The binder, a nanobody, covers a largely helical surface of a tetratricopeptide repeat protein from Rotaria sordida, where polar and charged side chains lie beside hydrophobic ones.

Target sequence: MMYFNLARLYYRQENWTTALQIFQKSLNMVFEQDQQHPQLAEICNCLGLTYAHRKDCLKAEHYHRLDVEGAEKILPYDHPDLQRYQYQLEITLLQLNRIGIQHS

Starting nanobody: QVQLQESGGGLVQAGGSLRLSCAASGSTYSFDEAGWYRQAPGKQREFVAISNGRFLDYAGSVKGRFTISRDNAKNTVYLQMNSLEPEDTAVYYCNVDILGNDYWGQGTQVTVSA

Predicted complex (target, then binder):
Amino acid sequence: MMYFNLARLYYRQENWTTALQIFQKSLNMVFEQDQQHPQLAEICNCLGLTYAHRKDCLKAEHYHRLDVEGAEKILPYDHPDLQRYQYQLEITLLQLNRIGIQHS
Amino acid sequence: QVQLQESGGGLVQAGGSLRLSCAASGSTYSFDEAGWYRQAPGKQREFVAISNGRFLDYAGSVKGRFTISRDNAKNTVYLQMNSLEPEDTAVYYCNVDILGNDYWGQGTQVTVSA
Repeated sequence: MMYFNLARLYYRQENWTTALQIFQKSLNMVFEQDQQHPQLAEICNCLGLTYAHRKDCLKAEHYHRLDVEGAEKILPYDHPDLQRYQYQLEITLLQLNRIGIQHS
Repeated sequence: QVQLQESGGGLVQAGGSLRLSCAASGSTYSFDEAGWYRQAPGKQREFVAISNGRFLDYAGSVKGRFTISRDNAKNTVYLQMNSLEPEDTAVYYCNVDILGNDYWGQGTQVTVSA
């Protein structure tokens, strides 16, 4: 919990590097406590958003798939958080298609 | 400056095994996150496996066949690839995150013949 809130402060300051480091610590700590912890989806979502700001669309897509998959197990299909996660995954997939078209 | 060196790729028959290695030099810090991605000819680069401490995840297509592991003392991440299929043919890329900085390897070719 403490690391998550600290990472969000750095994220709001657009300090993506520090935010990533602390979000990674938060993910590991929460997962070790409970592999099905409800917060895991939101931590993964924050990692996905932060990697997207760093232009690492492959890692952003990976973490957004995790946040959607995790949330689908515990949230109803029309829950606002699940809808937000799904939208962010869609945006990330569109960005990956642009990079793939540009490189191929 | 952090540099990644991938090794362990090659040609193998279907059903065979390979072990990929990715060693980091130029950093005294351990990986916060390490992973493997791959790119087959004519396709986009895709996720294969990731490790963040004890948090592990795998692409569905490799789950049960591939295992990611780490040796923090050597700053090295591994990918054990068992039961290889022709569809696993790709260039495999190592990716690591150290203190919020993201690094990519240059890739190693894996070719699985029928």

All structures and outcomes here are computed, and none is measured in a laboratory. Numbering runs sequentially along each chain, without an antibody scheme. Every swap is in the binder, and each variant is built on and compared with the baseline, the best design so far.

## Variant 1

Problem: Is glutamate in place of Asp97, in CDR3, an improvement for binding the target?

Solution: Yes, a predicted improvement, and it becomes the baseline. Aspartate hydrogen-bonds to target Tyr51. Glutamate packs against that ring and forms salt bridges with target Arg54 and Lys59. Its extra reach probably outweighs the repulsion from target Asp56 nearby.

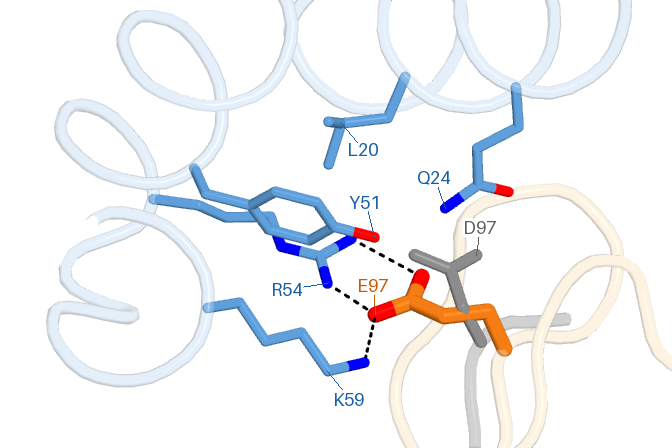
Glutamate (orange) in place of Asp97 (gray), with target residues including Tyr51, Arg54 and Lys59 in blue. Each close-up shows one of several predicted models, with close polar atoms joined by dashes; the text counts only contacts that most of the models share.

## Variant 2

Problem: Is binding lower or higher with glutamine in place of Glu33, in CDR1?

Solution: Higher, by prediction, so glutamine stays. It keeps the contacts with target Tyr63 and hydrogen-bonds to Tyr51, giving up Gln24 and the Lys59 salt bridge. Binder Glu97 gains a hydrogen bond to target Gln24 but loses its bridge to Arg54. A neutral amide may suit a spot so near another acid.

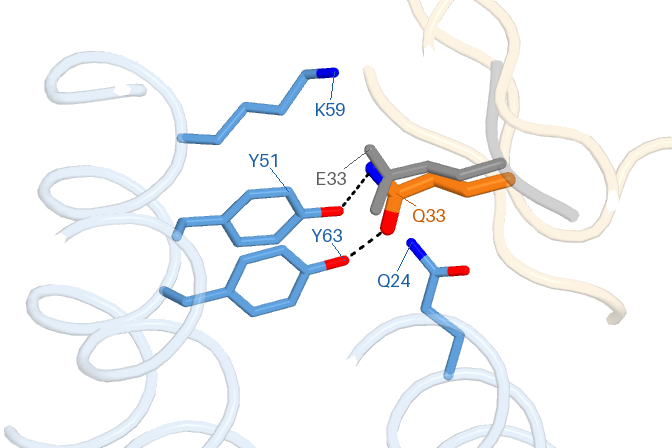
Glutamine in place of Glu33, with target Gln24, Tyr51, Lys59 and Tyr63.

## Variant 3

Problem: What happens with threonine in place of Asp32, tyrosine in place of Asn52 and phenylalanine in place of Arg54?

Solution: Predicted binding gets much weaker, and no reliable complex emerges. In the baseline's CDR2, Asn52 hydrogen-bonds to the backbone of target Gln24, and Arg54 lies against target Phe31 and Glu32. Asp32 only grazes the surface. The new rings may crowd this helix.

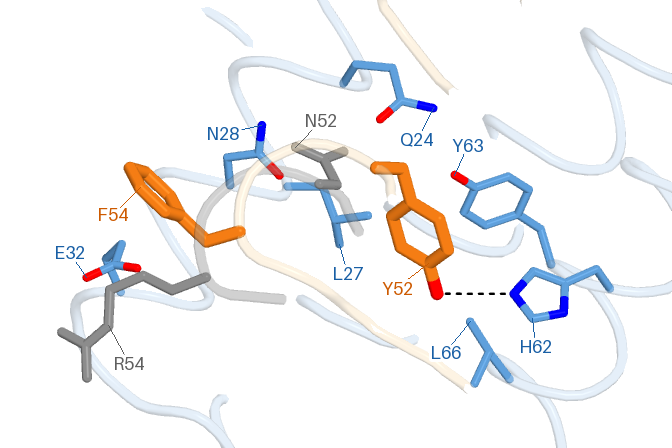
Tyrosine in place of Asn52 and phenylalanine in place of Arg54, with target Gln24, Leu27, Asn28 and Glu32.

## Variant 4

Problem: Does serine in place of Asn95, with threonine in place of Asp102, improve on the baseline?

Solution: No, it is a large predicted step backward, with no dependable pose. Both original CDR3 residues hold target Lys59, Asn95 by a hydrogen bond and Asp102 by a salt bridge. Short, neutral hydroxyl side chains probably serve that lysine poorly.

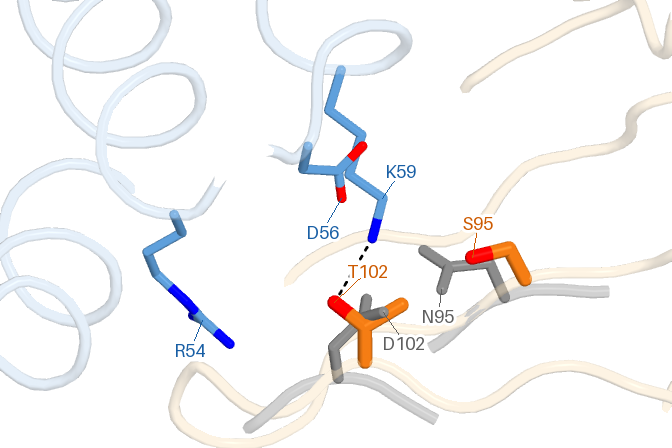
Serine in place of Asn95 and threonine in place of Asp102, with target Arg54, Asp56 and Lys59.

## Variant 5

Problem: Is binding lower or higher with isoleucine in place of Asn52 and leucine in place of Phe55?

Solution: Lower, as modelled. Isoleucine trades the backbone hydrogen bond for packing against target Leu27 and Tyr63. Phenylalanine spans target Leu27, Phe31 and Leu66, whereas leucine reaches only Phe31. Thinner cover of this hydrophobic patch may be the cost, though binder Gln33 and Ile50 also lose their packing on target Tyr63.

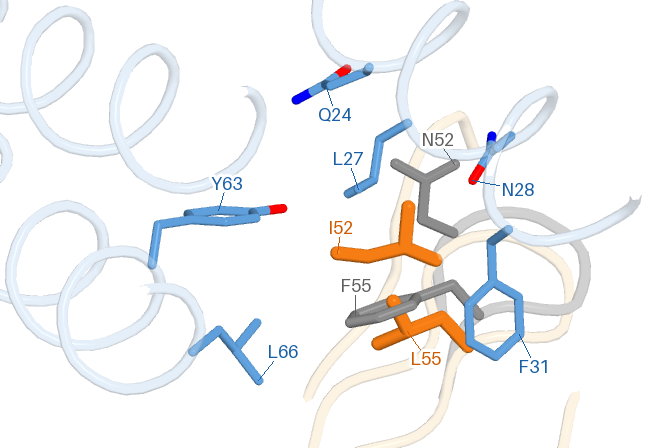
Isoleucine in place of Asn52 and leucine in place of Phe55, with target Leu27, Phe31, Tyr63 and Leu66.

## Variant 6

Problem: What happens with valine in place of Asn52 and lysine in place of Arg54?

Solution: Predicted binding improves greatly, and both swaps are kept. Valine gives up asparagine's hydrogen bond to nestle against target Gln24 and Leu27. Lysine preserves arginine's packing on target Phe31 and Glu32 and its backbone bond to Asn28. Binder Gln33 and Asp57 gain hydrogen bonds to target Gln24 and His62, respectively. A compact hydrophobic fit at 52 is plausible, but neither swap is tested alone.

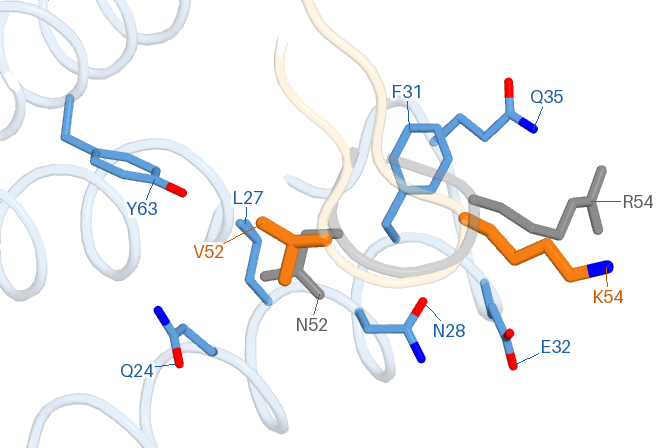
Valine in place of Asn52 and lysine in place of Arg54, with target Gln24, Leu27, Phe31 and Glu32.

## Variant 7

Problem: Is it an improvement to put serine in place of Asp32, methionine in place of Phe55 and valine in place of Asp57?

Solution: No, the prediction is far worse and gives no trustworthy pose. Asp32 contributes little contact, but flexible methionine may not match the ring's coverage of the hydrophobic patch, and valine's side chain cannot reproduce Asp57's hydrogen bond to target His62.

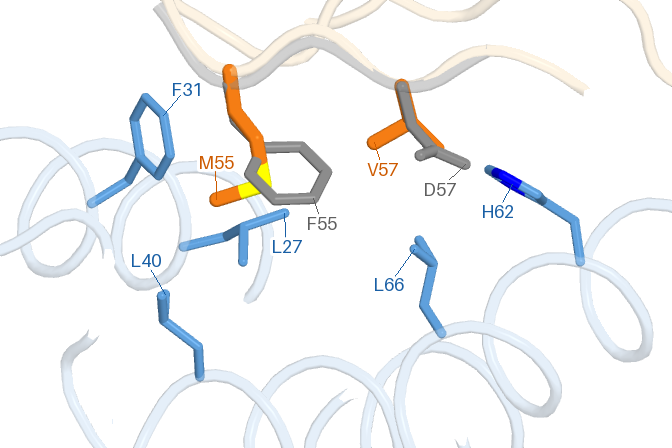
Methionine in place of Phe55 and valine in place of Asp57, laid onto the baseline pose, with target Phe31, His62 and Leu66.

## Variant 8

Problem: Is binding lower or higher with tyrosine in place of Ile50, tyrosine in place of Gly53 and glutamine in place of Glu97?

Solution: Much lower, by prediction, with the pose left uncertain. Ile50 rests on target His62 and Tyr63, and Gly53 skims target Asn28, so rings may not fit there. Glutamine also lacks the charge for Glu97's bridge to target Lys59.

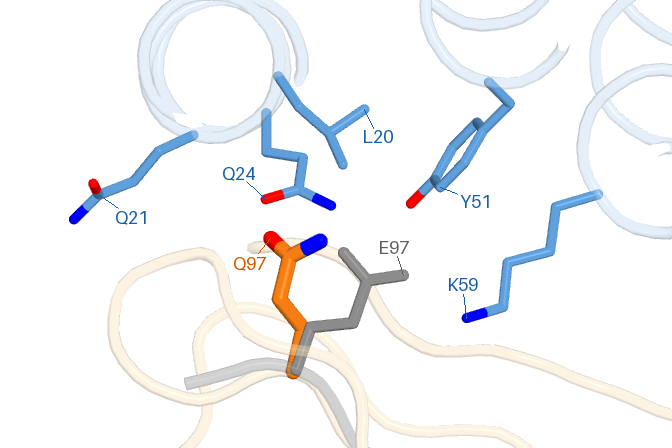
Glutamine in place of Glu97, laid onto the baseline pose, with target Gln24, Tyr51 and Lys59.

## Variant 9

Problem: What happens with leucine in place of Asn95 and aspartate in place of Glu97?

Solution: Expected binding falls sharply, and no convincing complex forms. Leucine lacks asparagine's means of hydrogen-bonding to target Lys59, while aspartate undoes the first variant's gain in reach. Both probably leave that lysine short of partners.

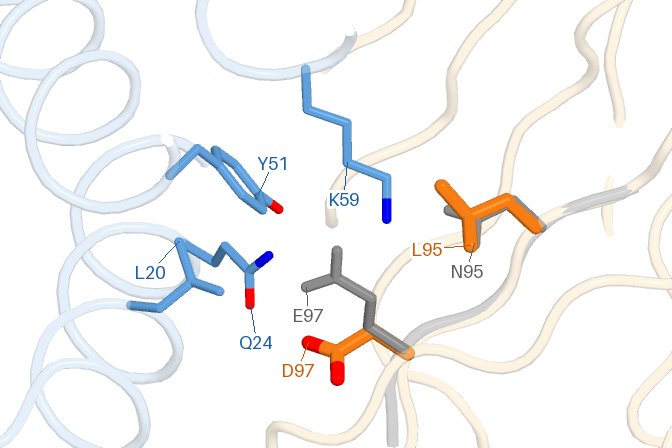
Leucine in place of Asn95 and aspartate in place of Glu97, laid onto the baseline pose, with target Tyr51 and Lys59.

## Variant 10

Problem: Does the baseline improve with histidine in place of Lys54, valine in place of Phe55 and histidine in place of Gly100?

Solution: No, it is predicted to be far worse, without a credible pose. The original CDR2 pair packs against target Phe31, and Gly100's backbone hydrogen-bonds to target Arg54. Shorter side chains may uncover the first site, and added bulk may disturb the second.

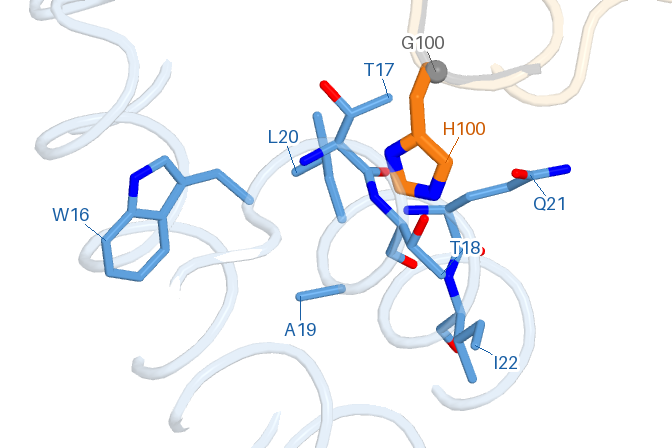
Histidine in place of Gly100, laid onto the baseline pose, with target Thr17, Leu20 and Gln21.

## Variant 11

Problem: Is binding lower or higher with histidine in place of Asp32, asparagine in place of Phe55 and asparagine in place of Gly100?

Solution: Far lower, as computed, with no settled pose. Polar asparagine seems ill suited to the hydrophobic patch under Phe55. Changing Gly100, with its backbone bond, or the lightly touching Asp32 could also contribute.

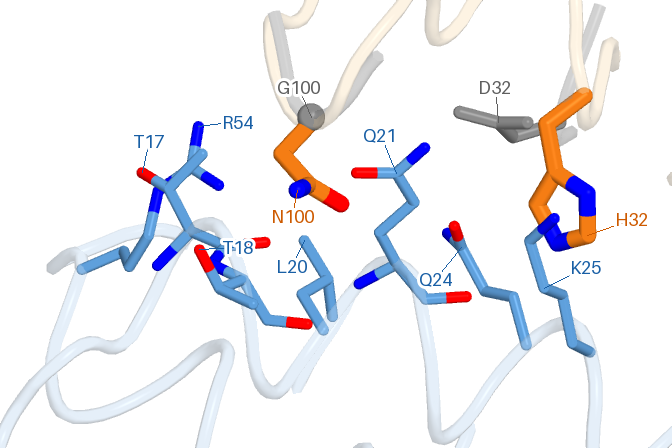
Histidine in place of Asp32 and asparagine in place of Gly100, laid onto the baseline pose, with target Gln21, Gln24 and Arg54.

## Variant 12

Problem: What happens with leucine in place of Val52 and phenylalanine in place of Leu99?

Solution: Predicted binding gets much weaker. Leucine keeps target Gln24 but shifts from Leu27 to Asn28, and binder Lys54 loses its packing on target Phe31. Position 99 only brushes target Thr17 and Gln21 either way. Leucine may be too long here, though these modest shifts hardly explain so large a drop.

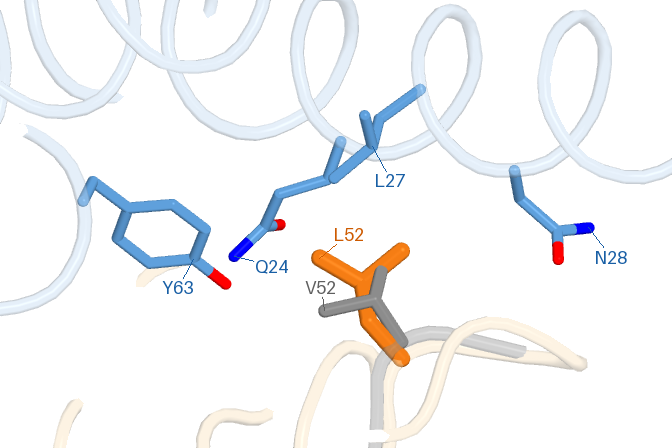
Leucine in place of Val52, with target Gln24, Leu27 and Asn28.

## Variant 13

Problem: Is serine in place of Thr28, in CDR1, an improvement?

Solution: No, it is predicted to be on par, and the baseline stands. Neither side chain makes lasting contact with the target, which probably explains why losing a methyl group matters little.

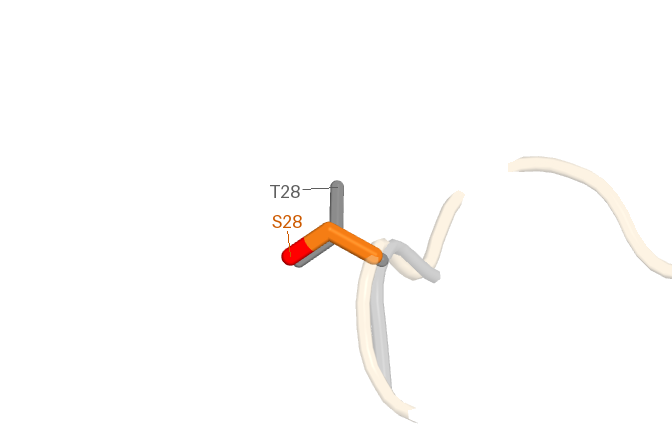
Serine in place of Thr28, with no target residue close enough to draw.

## Variant 14

Problem: Is binding lower or higher with alanine in place of Gly53 and proline in place of Leu99?

Solution: Lower, by prediction. Alanine presses on target Asn28, which glycine only skims, and proline stays peripheral. However, binder Lys54 loses target Phe31, and binder Gly100 loses its bond to target Arg54. Each swap restricts the backbone and may displace its neighbor.

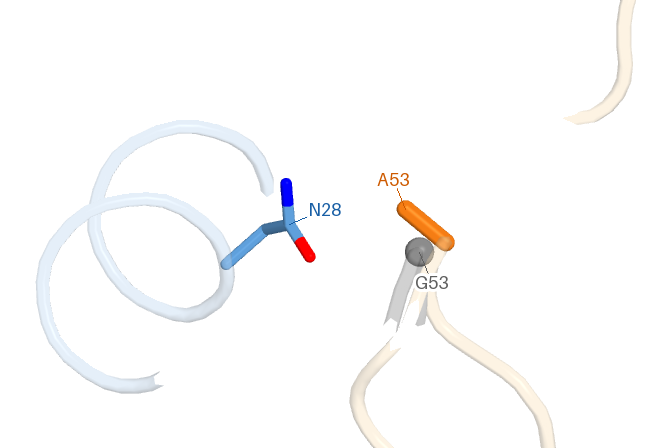
Alanine in place of Gly53, with target Asn28.

## Variant 15

Problem: What happens with serine in place of Tyr29, glutamate in place of Gln33 and arginine in place of Lys54?

Solution: Modelled binding gets weaker. Position 29 has no persistent contact either way. Glu33 and Arg54 add salt bridges to target Lys59 and Glu32, respectively, but binder Glu97 loses its hydrogen bonds to target Gln24 and Tyr51 and shifts toward Arg54 and Asp56. As in the second variant, an acid at 33 seems to unsettle Glu97.

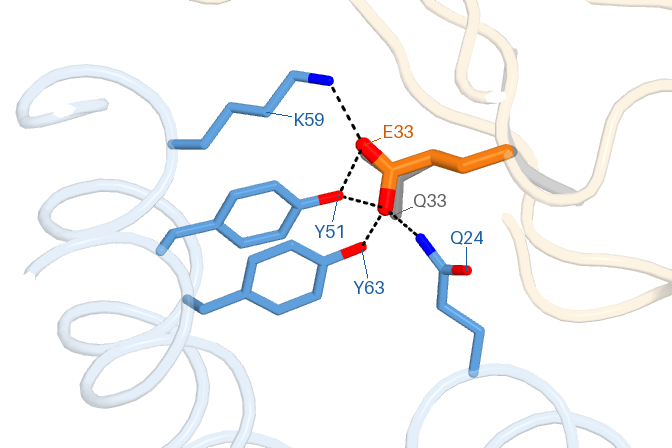
Glutamate in place of Gln33, with target Gln24, Tyr51, Lys59 and Tyr63.

## Variant 16

Problem: Is it an improvement to put serine in place of Thr28, valine in place of Ile50 and lysine in place of Leu99?

Solution: Yes, a predicted improvement, and all three carry forward. Valine keeps isoleucine's contact with target His62 but drops Tyr63, while lysine, like leucine, only grazes target Thr17 and Gln21. Serine alone made little difference, so the gain probably involves the other swaps, but the contacts do not explain it.

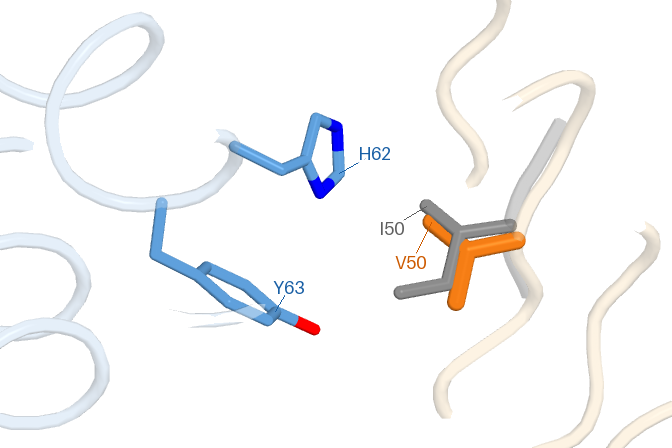
Valine in place of Ile50, with target His62 and Tyr63.

## Variant 17

Problem: Is binding lower or higher with glutamate in place of Asn95?

Solution: Lower, as computed, although asparagine's hydrogen bond to target Lys59 becomes a salt bridge with added packing. Binder Glu97 and Asp102 already pair with that lysine, so another acid may bring more repulsion and cost in shed water than attraction.

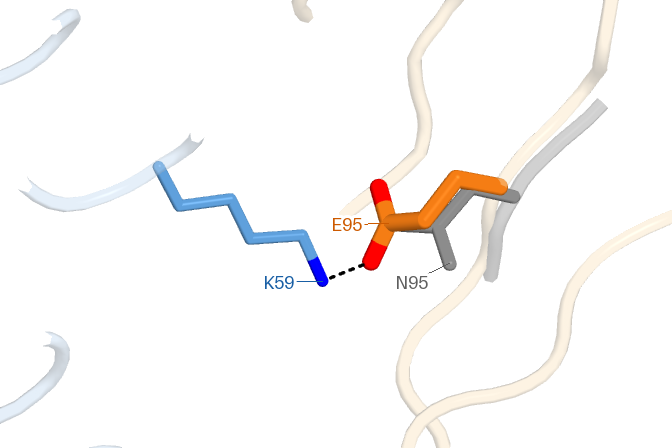
Glutamate in place of Asn95, with target Lys59.

## Variant 18

Problem: What happens with arginine in place of Gly100?

Solution: Predicted binding gets weaker. Arginine leans on target Thr17, but the backbone hydrogen bond to target Arg54 disappears. Glycine probably allows a loop shape that larger residues disfavor.

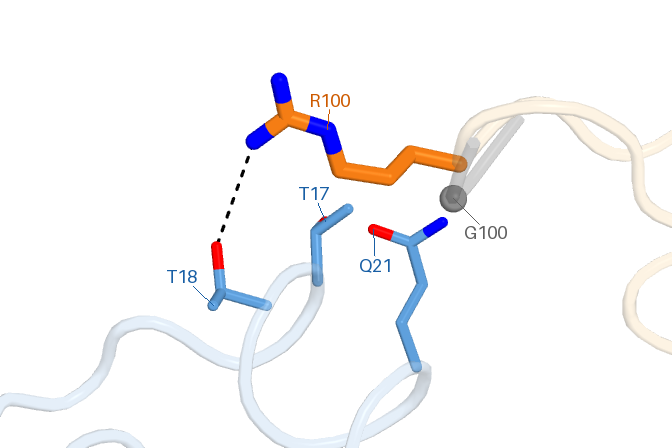
Arginine in place of Gly100, with target Thr17, Thr18 and Gln21.

## Variant 19

Problem: Does the baseline improve with alanine in place of Val50, glutamate in place of Asn95 and lysine in place of Gly100?

Solution: No, it is a large predicted step backward, with no reliable pose. Glutamate at 95 is already unfavorable alone, lysine may disrupt Gly100's backbone bond as arginine does, and alanine may fall short of target His62.

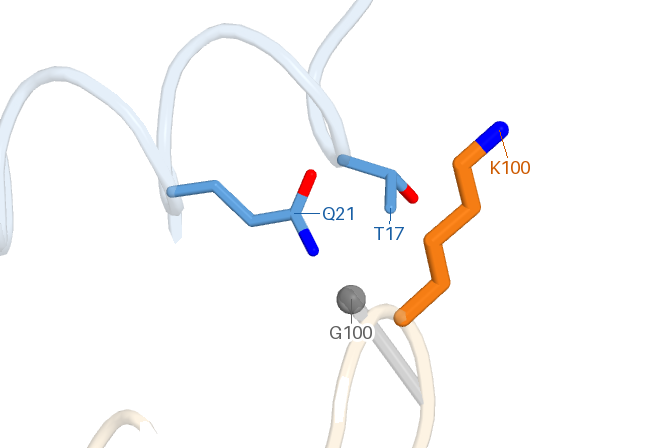
Lysine in place of Gly100, with target Thr17 and Gln21.

## What this target wants

The best design is variant 16, which is predicted to bind far better than the start, with a confidently modelled interface.

Final nanobody: QVQLQESGGGLVQAGGSLRLSCAASGSSYSFDQAGWYRQAPGKQREFVAVSVGKFLDYAGSVKGRFTISRDNAKNTVYLQMNSLEPEDTAVYYCNVEIKGNDYWGQGTQVTVSA

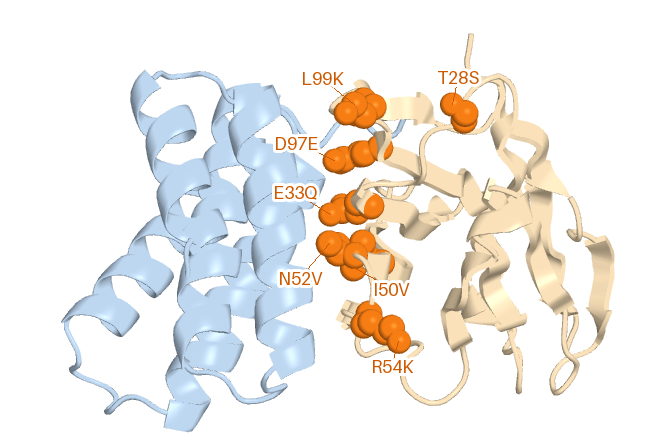
The final complex, with the target pale blue, the binder pale orange and the changed side chains as orange spheres.

Around target Lys59, Tyr51 and Gln24, the predictions favor a long acid at binder position 97, neutral amides at 33 and 95, and a retained Asp102. Glycine at 100 preserves the backbone bond to target Arg54.

Across target Leu27, Phe31 and Leu66, they favor Phe55 flanked by compact Val52 and by Lys54, with Val50 and Asp57 meeting target His62, although this evidence comes from combined swaps. In the framework, Tyr37, Arg45 and Phe47 rest on target Lys59, Leu58 and His62, respectively.

The predictions discourage extra acids around target Lys59, bulk at binder positions 50, 52, 53 and 100, and losing the ring at 55. An added salt bridge is no guarantee of better predicted binding, particularly when it comes at the expense of neighboring hydrogen bonds.